A binder for this BolA/YrbA family protein from an unclassified Synechococcus faces a mixed surface. Exposed leucine and isoleucine side chains lie among lysines, arginines and neutral polar groups, along a helical stretch and a neighbouring strand. The chemical problem is to cover the greasy parts without stripping water from polar groups and leaving them unpaired.

Target sequence: MDPREIEALVRAALPGARVQVEDTVGDGHHFQAIVVAEQFQGLPLIKQHRLVNEALKAYLQDGRLHALALRTFTPAQWEQLQGLDSGSSAN

Starting minibinder, 93 residues: SPLERAKERALYDFFTAFGLAQVALISEDPEVRRIANAVLEALNEYEDEEEVLRISPILEDFARELERAIRRRDPAAMRRAGRRFLRRLRAAQ

Structure prediction before any mutation:
């Protein structure tokens, strides 16, 4: 299975989302994904993951996708992770 | 954080189990279908990742057992995996 197909399905279900998918072991069955979506705002983590997994339901059901390790963020959370200078002394 | 990683792993196992149960729904064995349906109903009741984290070992065992049974096309093993899972969930309440 192609990471680009996973990205396309997730973006279709979550318009405007930032989606990055990698085939973690190169086997076409085990992937990890980062999904950044405004639609996650106010949702507990399980519901954020549920939205992504529902978009991929057919592929999970027929076994083309075995495993998808997810990390989900709102855009605000993503921005804080990427651009916020926390300084090296901020242990 | 370690806690966030543990929740992510538990949810990975949770949704893997969910997907495998959906595969089992289309089994030709009516008892497998009935058990798969009961599993999906039980999983749909979870609204809190803290509860999912608490049952993470049960989810991991179930996902592994059911995946093997499906891969081998073994309905008896599918039934055993599903019944064991439901029993362990009830015991954990």
């Amino acid at each position: 299975m192609d990471p680009r197909e996973i990205e396309a399905l997730v973006r279709a279900a979550l318009p405007g989302a930032r989606v990055q998918v990698e085939d973690t072991v190169g086997d076409g069955h085990h992937f990890q994904a980062i999904v950044v979506a405004e639609q996650f705002q106010g949702l507990p983590l399980i519901k954020q993951h549920r939205l992504v997994n529902e978009a991929l339901k057919a592929y999970l059901q027929d076994g083309r996708l075995h495993a998808l390790a997810l990390r989900t963020f709102t855009p605000a959370q993503w921005e804080q992770l990427q651009g916020l200078d926390s300084g090296s002394s901020a242990n | 954080s370690p806690l966030e990683r543990a929740k992510e792993r538990a949810l990975y196992d949770f949704f893997t189990a969910f997907g495998l149960a959906q595969v089992a729904l289309i089994s030709e064995d009516p008892e497998v279908r009935r058990i798969a349906n009961a599993v999906l109903e039980a999983l749909n009741e979870y609204e809190d990742e803290e509860e999912v984290l608490r049952i993470s070992p049960i989810l991991e065992d179930f996902a592994r057992e059911l995946e093997r049974a499906i891969r081998r096309r073994d309905p008896a093993a599918m039934r055993r995996a599903g019944r064991r899972f439901l029993r362990r969930l009830r015991a954990a309440q």

Every structure and effect on binding here was computed, not measured. Each variant was made from the working design, the best one so far, and compared with it.

## Glu49 to Ala

Swapping binder Glu49 to Ala made predicted binding far weaker. From helix 3, the glutamate had hydrogen-bonded to the backbone of target Leu45 and Ile46 and rested against Leu45. A methyl group cannot accept such bonds, which may explain why the variant could not be placed reliably.

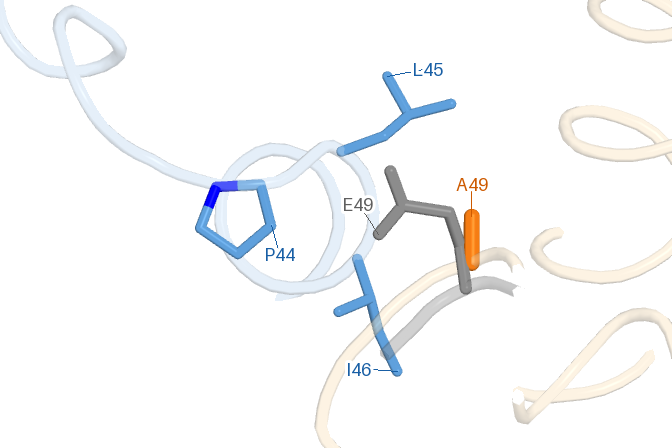
Glu49 to Ala overlaid on the earlier pose, with the old side chain gray, the new one orange, and target Pro44, Leu45 and Ile46 blue. The close-ups each come from a single predicted structure, whose polar contacts are dashed; the description keeps to bonds found in a majority of the models.

## Gln22 to Leu

With Gln22 to Leu, in binder helix 1, predicted affinity increased greatly. Glutamine had lain against target Gln61. Leucine kept that contact, reached target Lys57 and added a backbone hydrogen bond to Gln61, probably because it suits the aliphatic stems of these polar residues.

Elsewhere, binder Phe18 met target Leu60, binder Ile26 met Gln61, and the backbone of binder Leu43 bonded to target Arg50, although binder Glu47 lost its salt bridge to target Lys47. This became the working design.

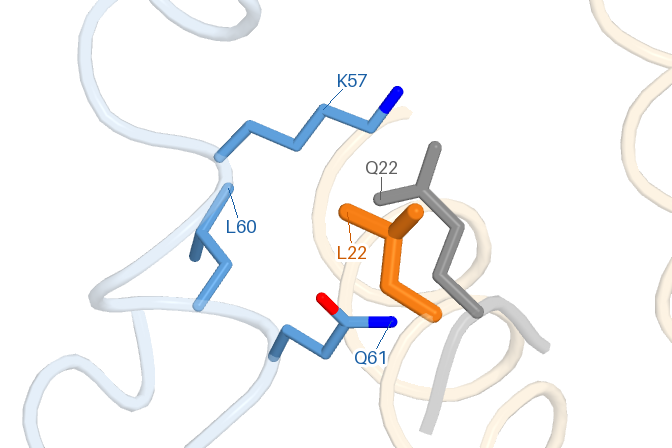
Gln22 to Leu beside target Lys57, Leu60 and Gln61.

## Leu22 to Ser, Ile26 to Val

Pairing Leu22 to Ser with Ile26 to Val scored far below the working design. Serine retained target Gln61 but lost Lys57, valine only grazed Gln61, and binder Phe18 left target Leu60. Both swaps removed carbon, and together they probably thinned the packing on this patch.

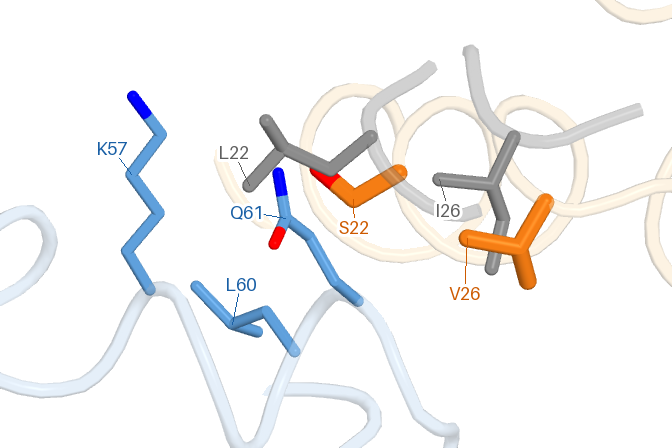
Leu22 to Ser and Ile26 to Val near target Lys57, Leu60 and Gln61.

## Asp48 to Ser, Glu49 to Pro

Predicted binding was much weaker after Asp48 to Ser and Glu49 to Pro. The loop aspartate had only brushed target Ile46, while the glutamate had leaned on Leu45. Neither replacement held a steady contact, and the binder shifted. Proline also restricts the backbone, though its share of the loss cannot be separated from serine's.

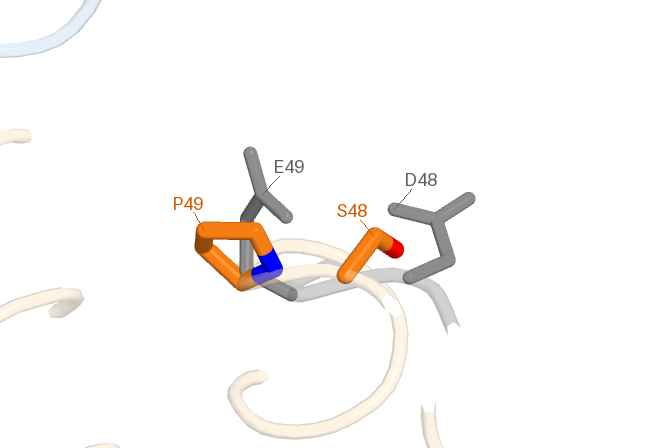
Asp48 to Ser and Glu49 to Pro, with the old binder overlaid on the new pose.

## Phe14 to Leu, Val23 to Tyr

Two helix 1 swaps, Phe14 to Leu and Val23 to Tyr, sharply decreased predicted affinity. Leucine still met target Ile46, but tyrosine traded valine's contact with target Gln61 for Asp62 and Gly63. Binder Phe18 and Ile26 lost their packing, and Leu22 its backbone bond. The bulky tyrosine may have displaced its neighbours, but it was not tested alone.

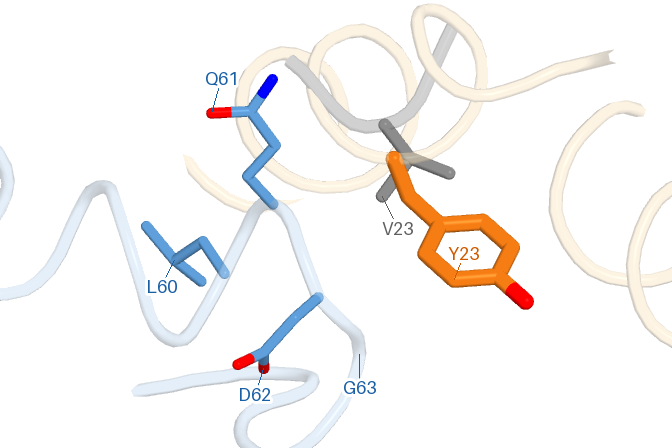
Val23 to Tyr beside target Leu60, Gln61, Asp62 and Gly63.

## Glu49 to Ala alongside Leu22

Glu49 to Ala, now in the binder carrying Leu22, scored far below the working design. Here the glutamate's only clear contact had been with target Leu45, yet shortening it again left the complex uncertain. Its reach may matter as well as its carboxylate.

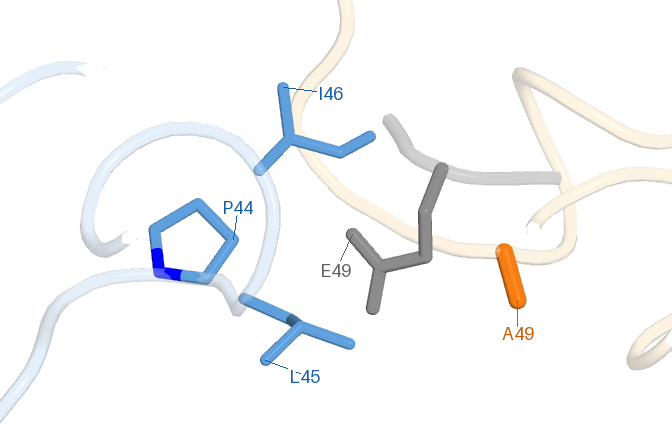
Glu49 to Ala near target Pro44, Leu45 and Ile46.

## Phe15 to Tyr

Changing binder Phe15 to Tyr was expected to hurt binding badly. This helix 1 ring had nestled among target Ile46, His49, Arg50 and Asn53. Tyrosine kept those neighbours and added a hydrogen bond to the Ile46 backbone, but binder Phe18 lost target Leu60 and binder Leu43 lost its bond to Arg50. Accommodating the hydroxyl apparently cost more than the new bond repaid.

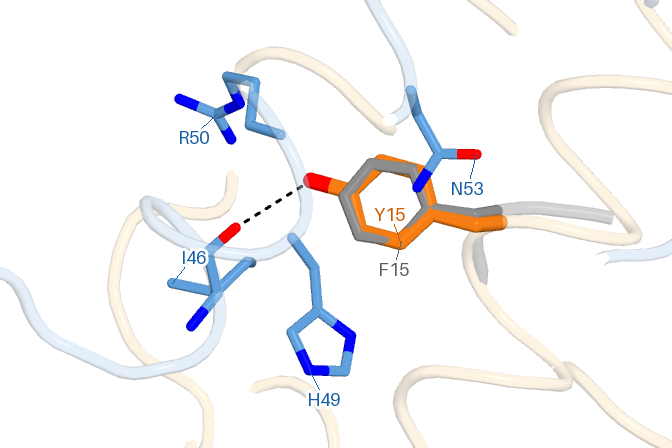
Phe15 to Tyr among target Ile46, His49, Arg50 and Asn53.

## Phe15 to Arg

Predicted affinity decreased steeply with Phe15 to Arg. No dependable binding arrangement emerged. A flexible cation is probably a poor substitute for a flat hydrophobic ring, especially beside target Arg50.

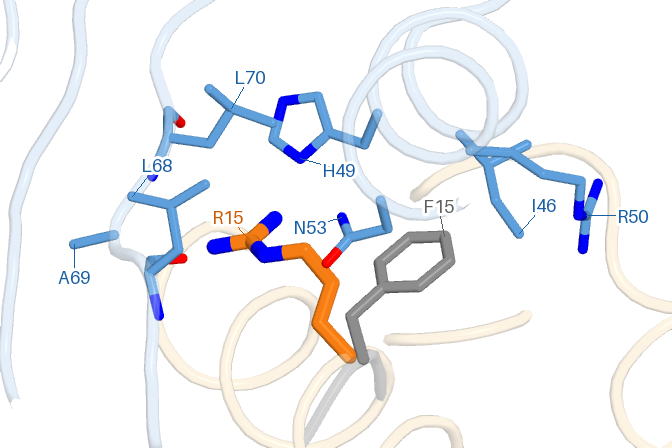
Phe15 to Arg overlaid on the earlier pose, near target Ile46, His49, Arg50 and Asn53.

## Phe14 to Ile, Phe15 to Gln

Together, Phe14 to Ile and Phe15 to Gln gave far weaker predicted binding. Both rings had covered target Ile46, and without them the binder's position was unresolved. Lost hydrophobic cover is a plausible cause, although neither swap was isolated.

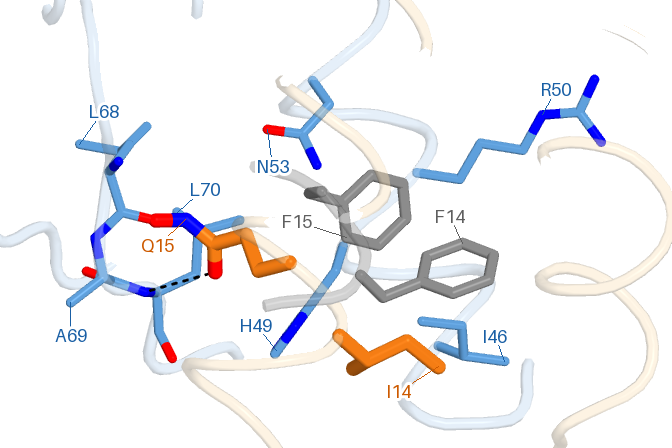
Phe14 to Ile and Phe15 to Gln near target Ile46, His49, Arg50 and Asn53.

## Leu22 to Ile

The isomeric swap Leu22 to Ile scored far below the working design. Isoleucine touched target Gln61 but lost Lys57 and the backbone bond, while binder Phe18 and Ile26 lost their contacts too. Hydrophobicity alone thus seems insufficient: branching next to the backbone may put the bulk where it fits poorly.

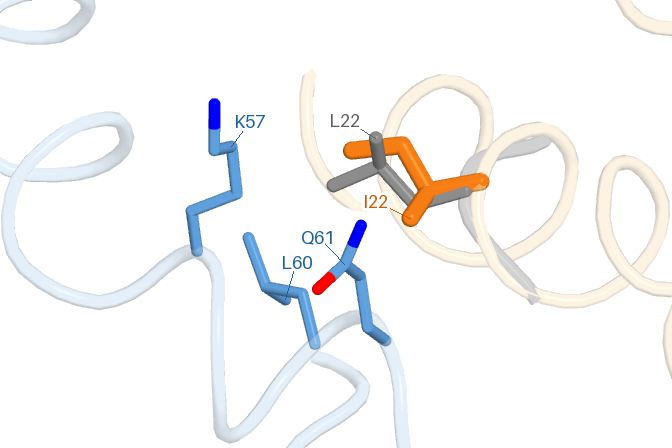
Leu22 to Ile beside target Lys57, Leu60 and Gln61.

## Tyr46 to Phe, Glu60 to Asp

Predicted affinity fell markedly when binder Tyr46 to Phe accompanied Glu60 to Asp. The loop tyrosine had bonded to target Arg50 through its backbone, which phenylalanine shares, and the helix 3 glutamate had made no lasting target contact. The variant could not be placed with confidence, and the contacts do not explain why.

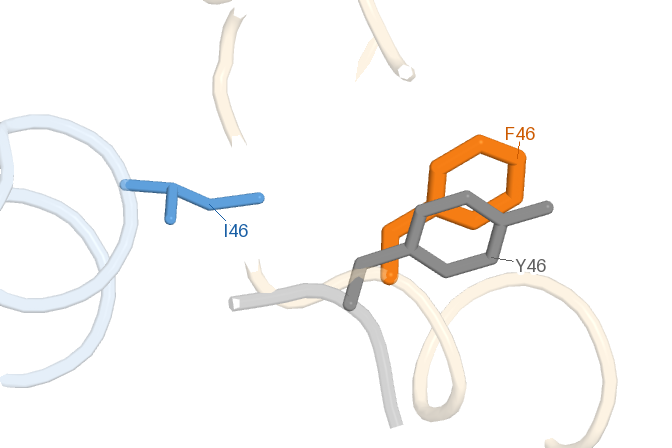
Binder Tyr46 to Phe near target Ile46.

## Phe15 to His, Asn44 to Tyr

The combination of Phe15 to His and Asn44 to Tyr was expected to hurt greatly. The modelled complex was unreliable. Histidine offers a smaller, more polar ring, while tyrosine adds bulk in helix 2 where asparagine had skimmed target Arg50. Either could be responsible.

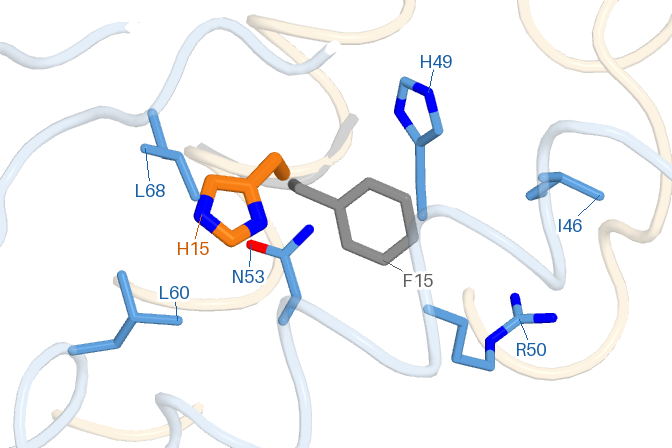
Phe15 to His overlaid on the earlier pose, near target Ile46, His49, Arg50 and Asn53.

## Leu25 to Tyr, Leu43 to Trp

Leu25 to Tyr with Leu43 to Trp left predicted binding much weaker. Binder Leu25 had lightly touched target Gln61, and the Leu43 backbone had bonded to target Arg50. Larger rings might crowd the interface or the binder's own fold, but there was no trustworthy complex to inspect.

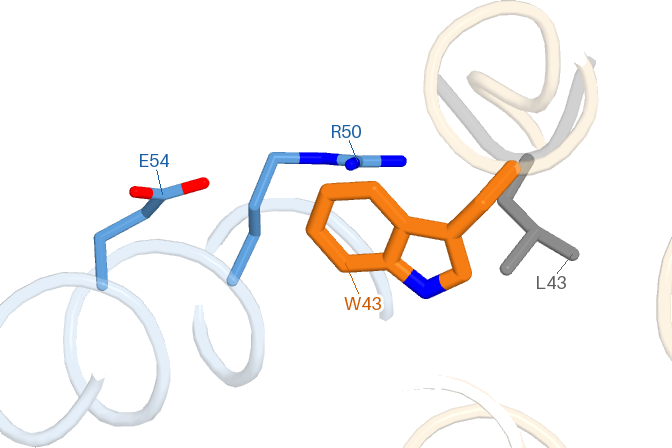
Leu43 to Trp beside target Arg50 and Glu54.

## Phe15 to Ser

Phe15 to Ser produced a large decrease in predicted affinity. The binder found no convincing position, presumably because serine is too small and polar to fill the space between target Ile46 and Asn53.

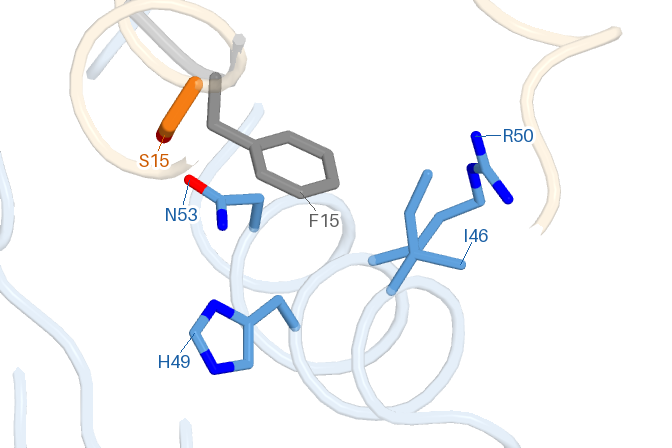
Phe15 to Ser overlaid on the earlier pose, among target Ile46, His49, Arg50 and Asn53.

## Leu22 to Ser

On its own, Leu22 to Ser scored far below the working design. Serine still touched target Gln61 but gave up Lys57 and the backbone bond, and the contacts of binder Phe18, Ile26 and Leu43 disappeared. Serine therefore did not need the earlier valine swap to do harm, suggesting that leucine helps seat its neighbours.

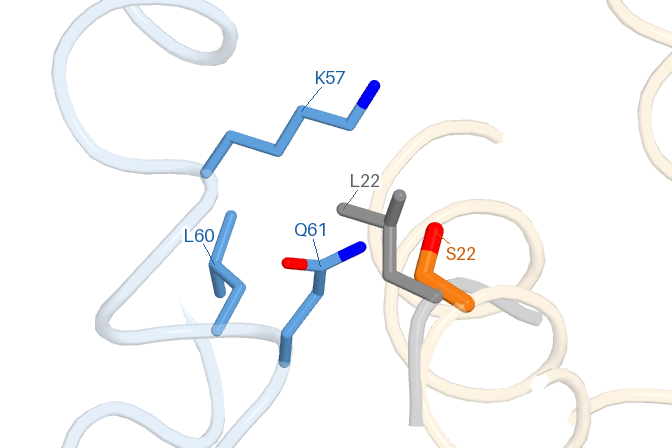
Leu22 to Ser beside target Lys57, Leu60 and Gln61.

## Thr16 to Gly, Leu25 to Ser

Predicted binding was stronger with Thr16 to Gly and Leu25 to Ser, both in helix 1. Threonine's marginal contact with target Ala67 vanished, while serine replaced leucine's glancing touch on target Gln61 with a hydrogen bond. A hydroxyl suits that amide, and glycine might allow a closer approach, but neither swap can be credited alone. Both entered the working design.

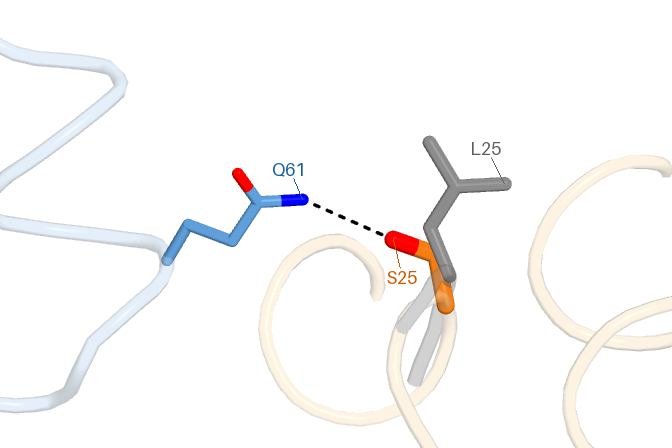
Leu25 to Ser beside target Gln61.

## Phe18 to Thr, Gly19 to Ser

With Phe18 to Thr and Gly19 to Ser, predicted affinity decreased. Threonine lost the ring's contact with target Leu60, while serine settled against that leucine, which glycine had scarcely reached. A small polar side chain probably covers it less well than the neighbouring phenyl ring did.

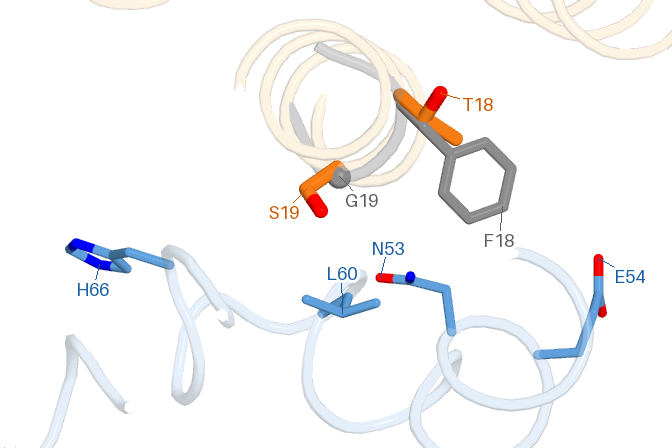
Phe18 to Thr and Gly19 to Ser near target Asn53, Glu54, Leu60 and His66.

## Phe15 to Asn

Swapping Phe15 to Asn made predicted binding far weaker. Asparagine hydrogen-bonded to target His49 but reproduced none of the ring's packing. Binder Tyr12 also lost target Leu68, and binder Phe18 lost target Leu60. Binder Arg5 no longer sat near the like-charged target Arg71, but that relief and the new bond evidently did not compensate.

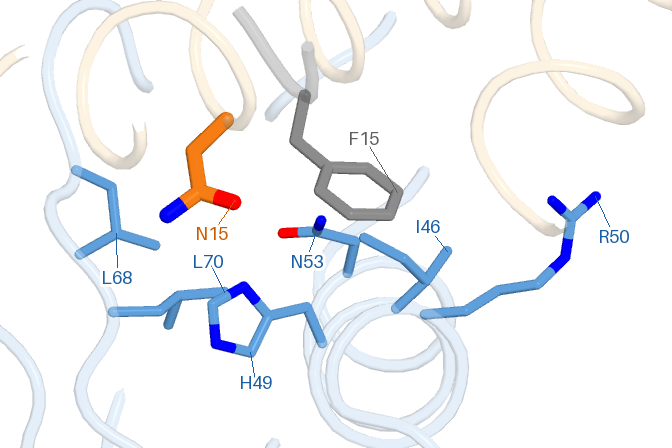
Phe15 to Asn near target Ile46, His49, Arg50 and Asn53.

## What the target wants

The best design carried Gln22 to Leu, Thr16 to Gly and Leu25 to Ser. It scored far above the start, with a confidently predicted interface.

Final sequence: SPLERAKERALYDFFGAFGLALVASISEDPEVRRIANAVLEALNEYEDEEEVLRISPILEDFARELERAIRRRDPAAMRRAGRRFLRRLRAAQ

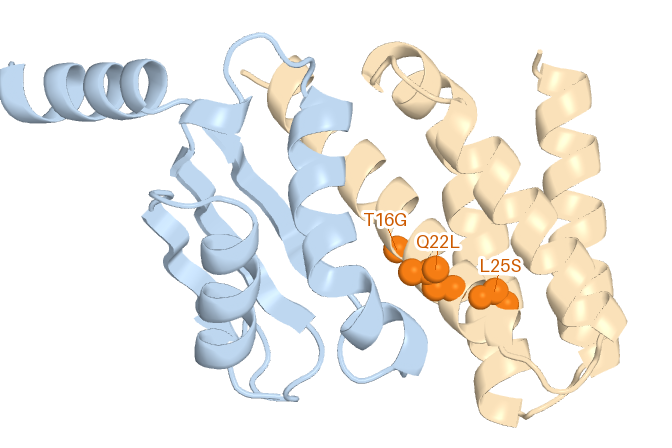
The final complex, with the target pale blue, the binder pale orange and side chains that differ from the start as orange spheres.

The predictions favor a largely hydrophobic face on binder helix 1. Phenylalanine at position 15 fits among target Ile46, His49, Arg50 and Asn53, and it outperformed every replacement tried. Around it, binder Leu11 and Phe14 cover target Ile46, and binder Tyr12 lies along the target strand from Ala67 to Ala69. Farther along, the preference is for leucine at 22 against target Lys57, Leu60 and Gln61, with binder Phe18 on Leu60 and binder Val23 and Ile26 on Gln61.

Polar contacts frame this face. The models favor glutamate at binder position 49, facing the backbone of target Leu45 and Ile46. The backbones of binder Leu43 and Tyr46 engage target Arg50, and binder Ser25 bonds to target Gln61, though it was only tested together with Gly16.

The swaps to avoid are polar or charged residues at 15, even tyrosine, polar or beta-branched residues at 22, and truncation at 49. In these predictions, a new hydrogen bond did not make up for disturbed hydrophobic packing.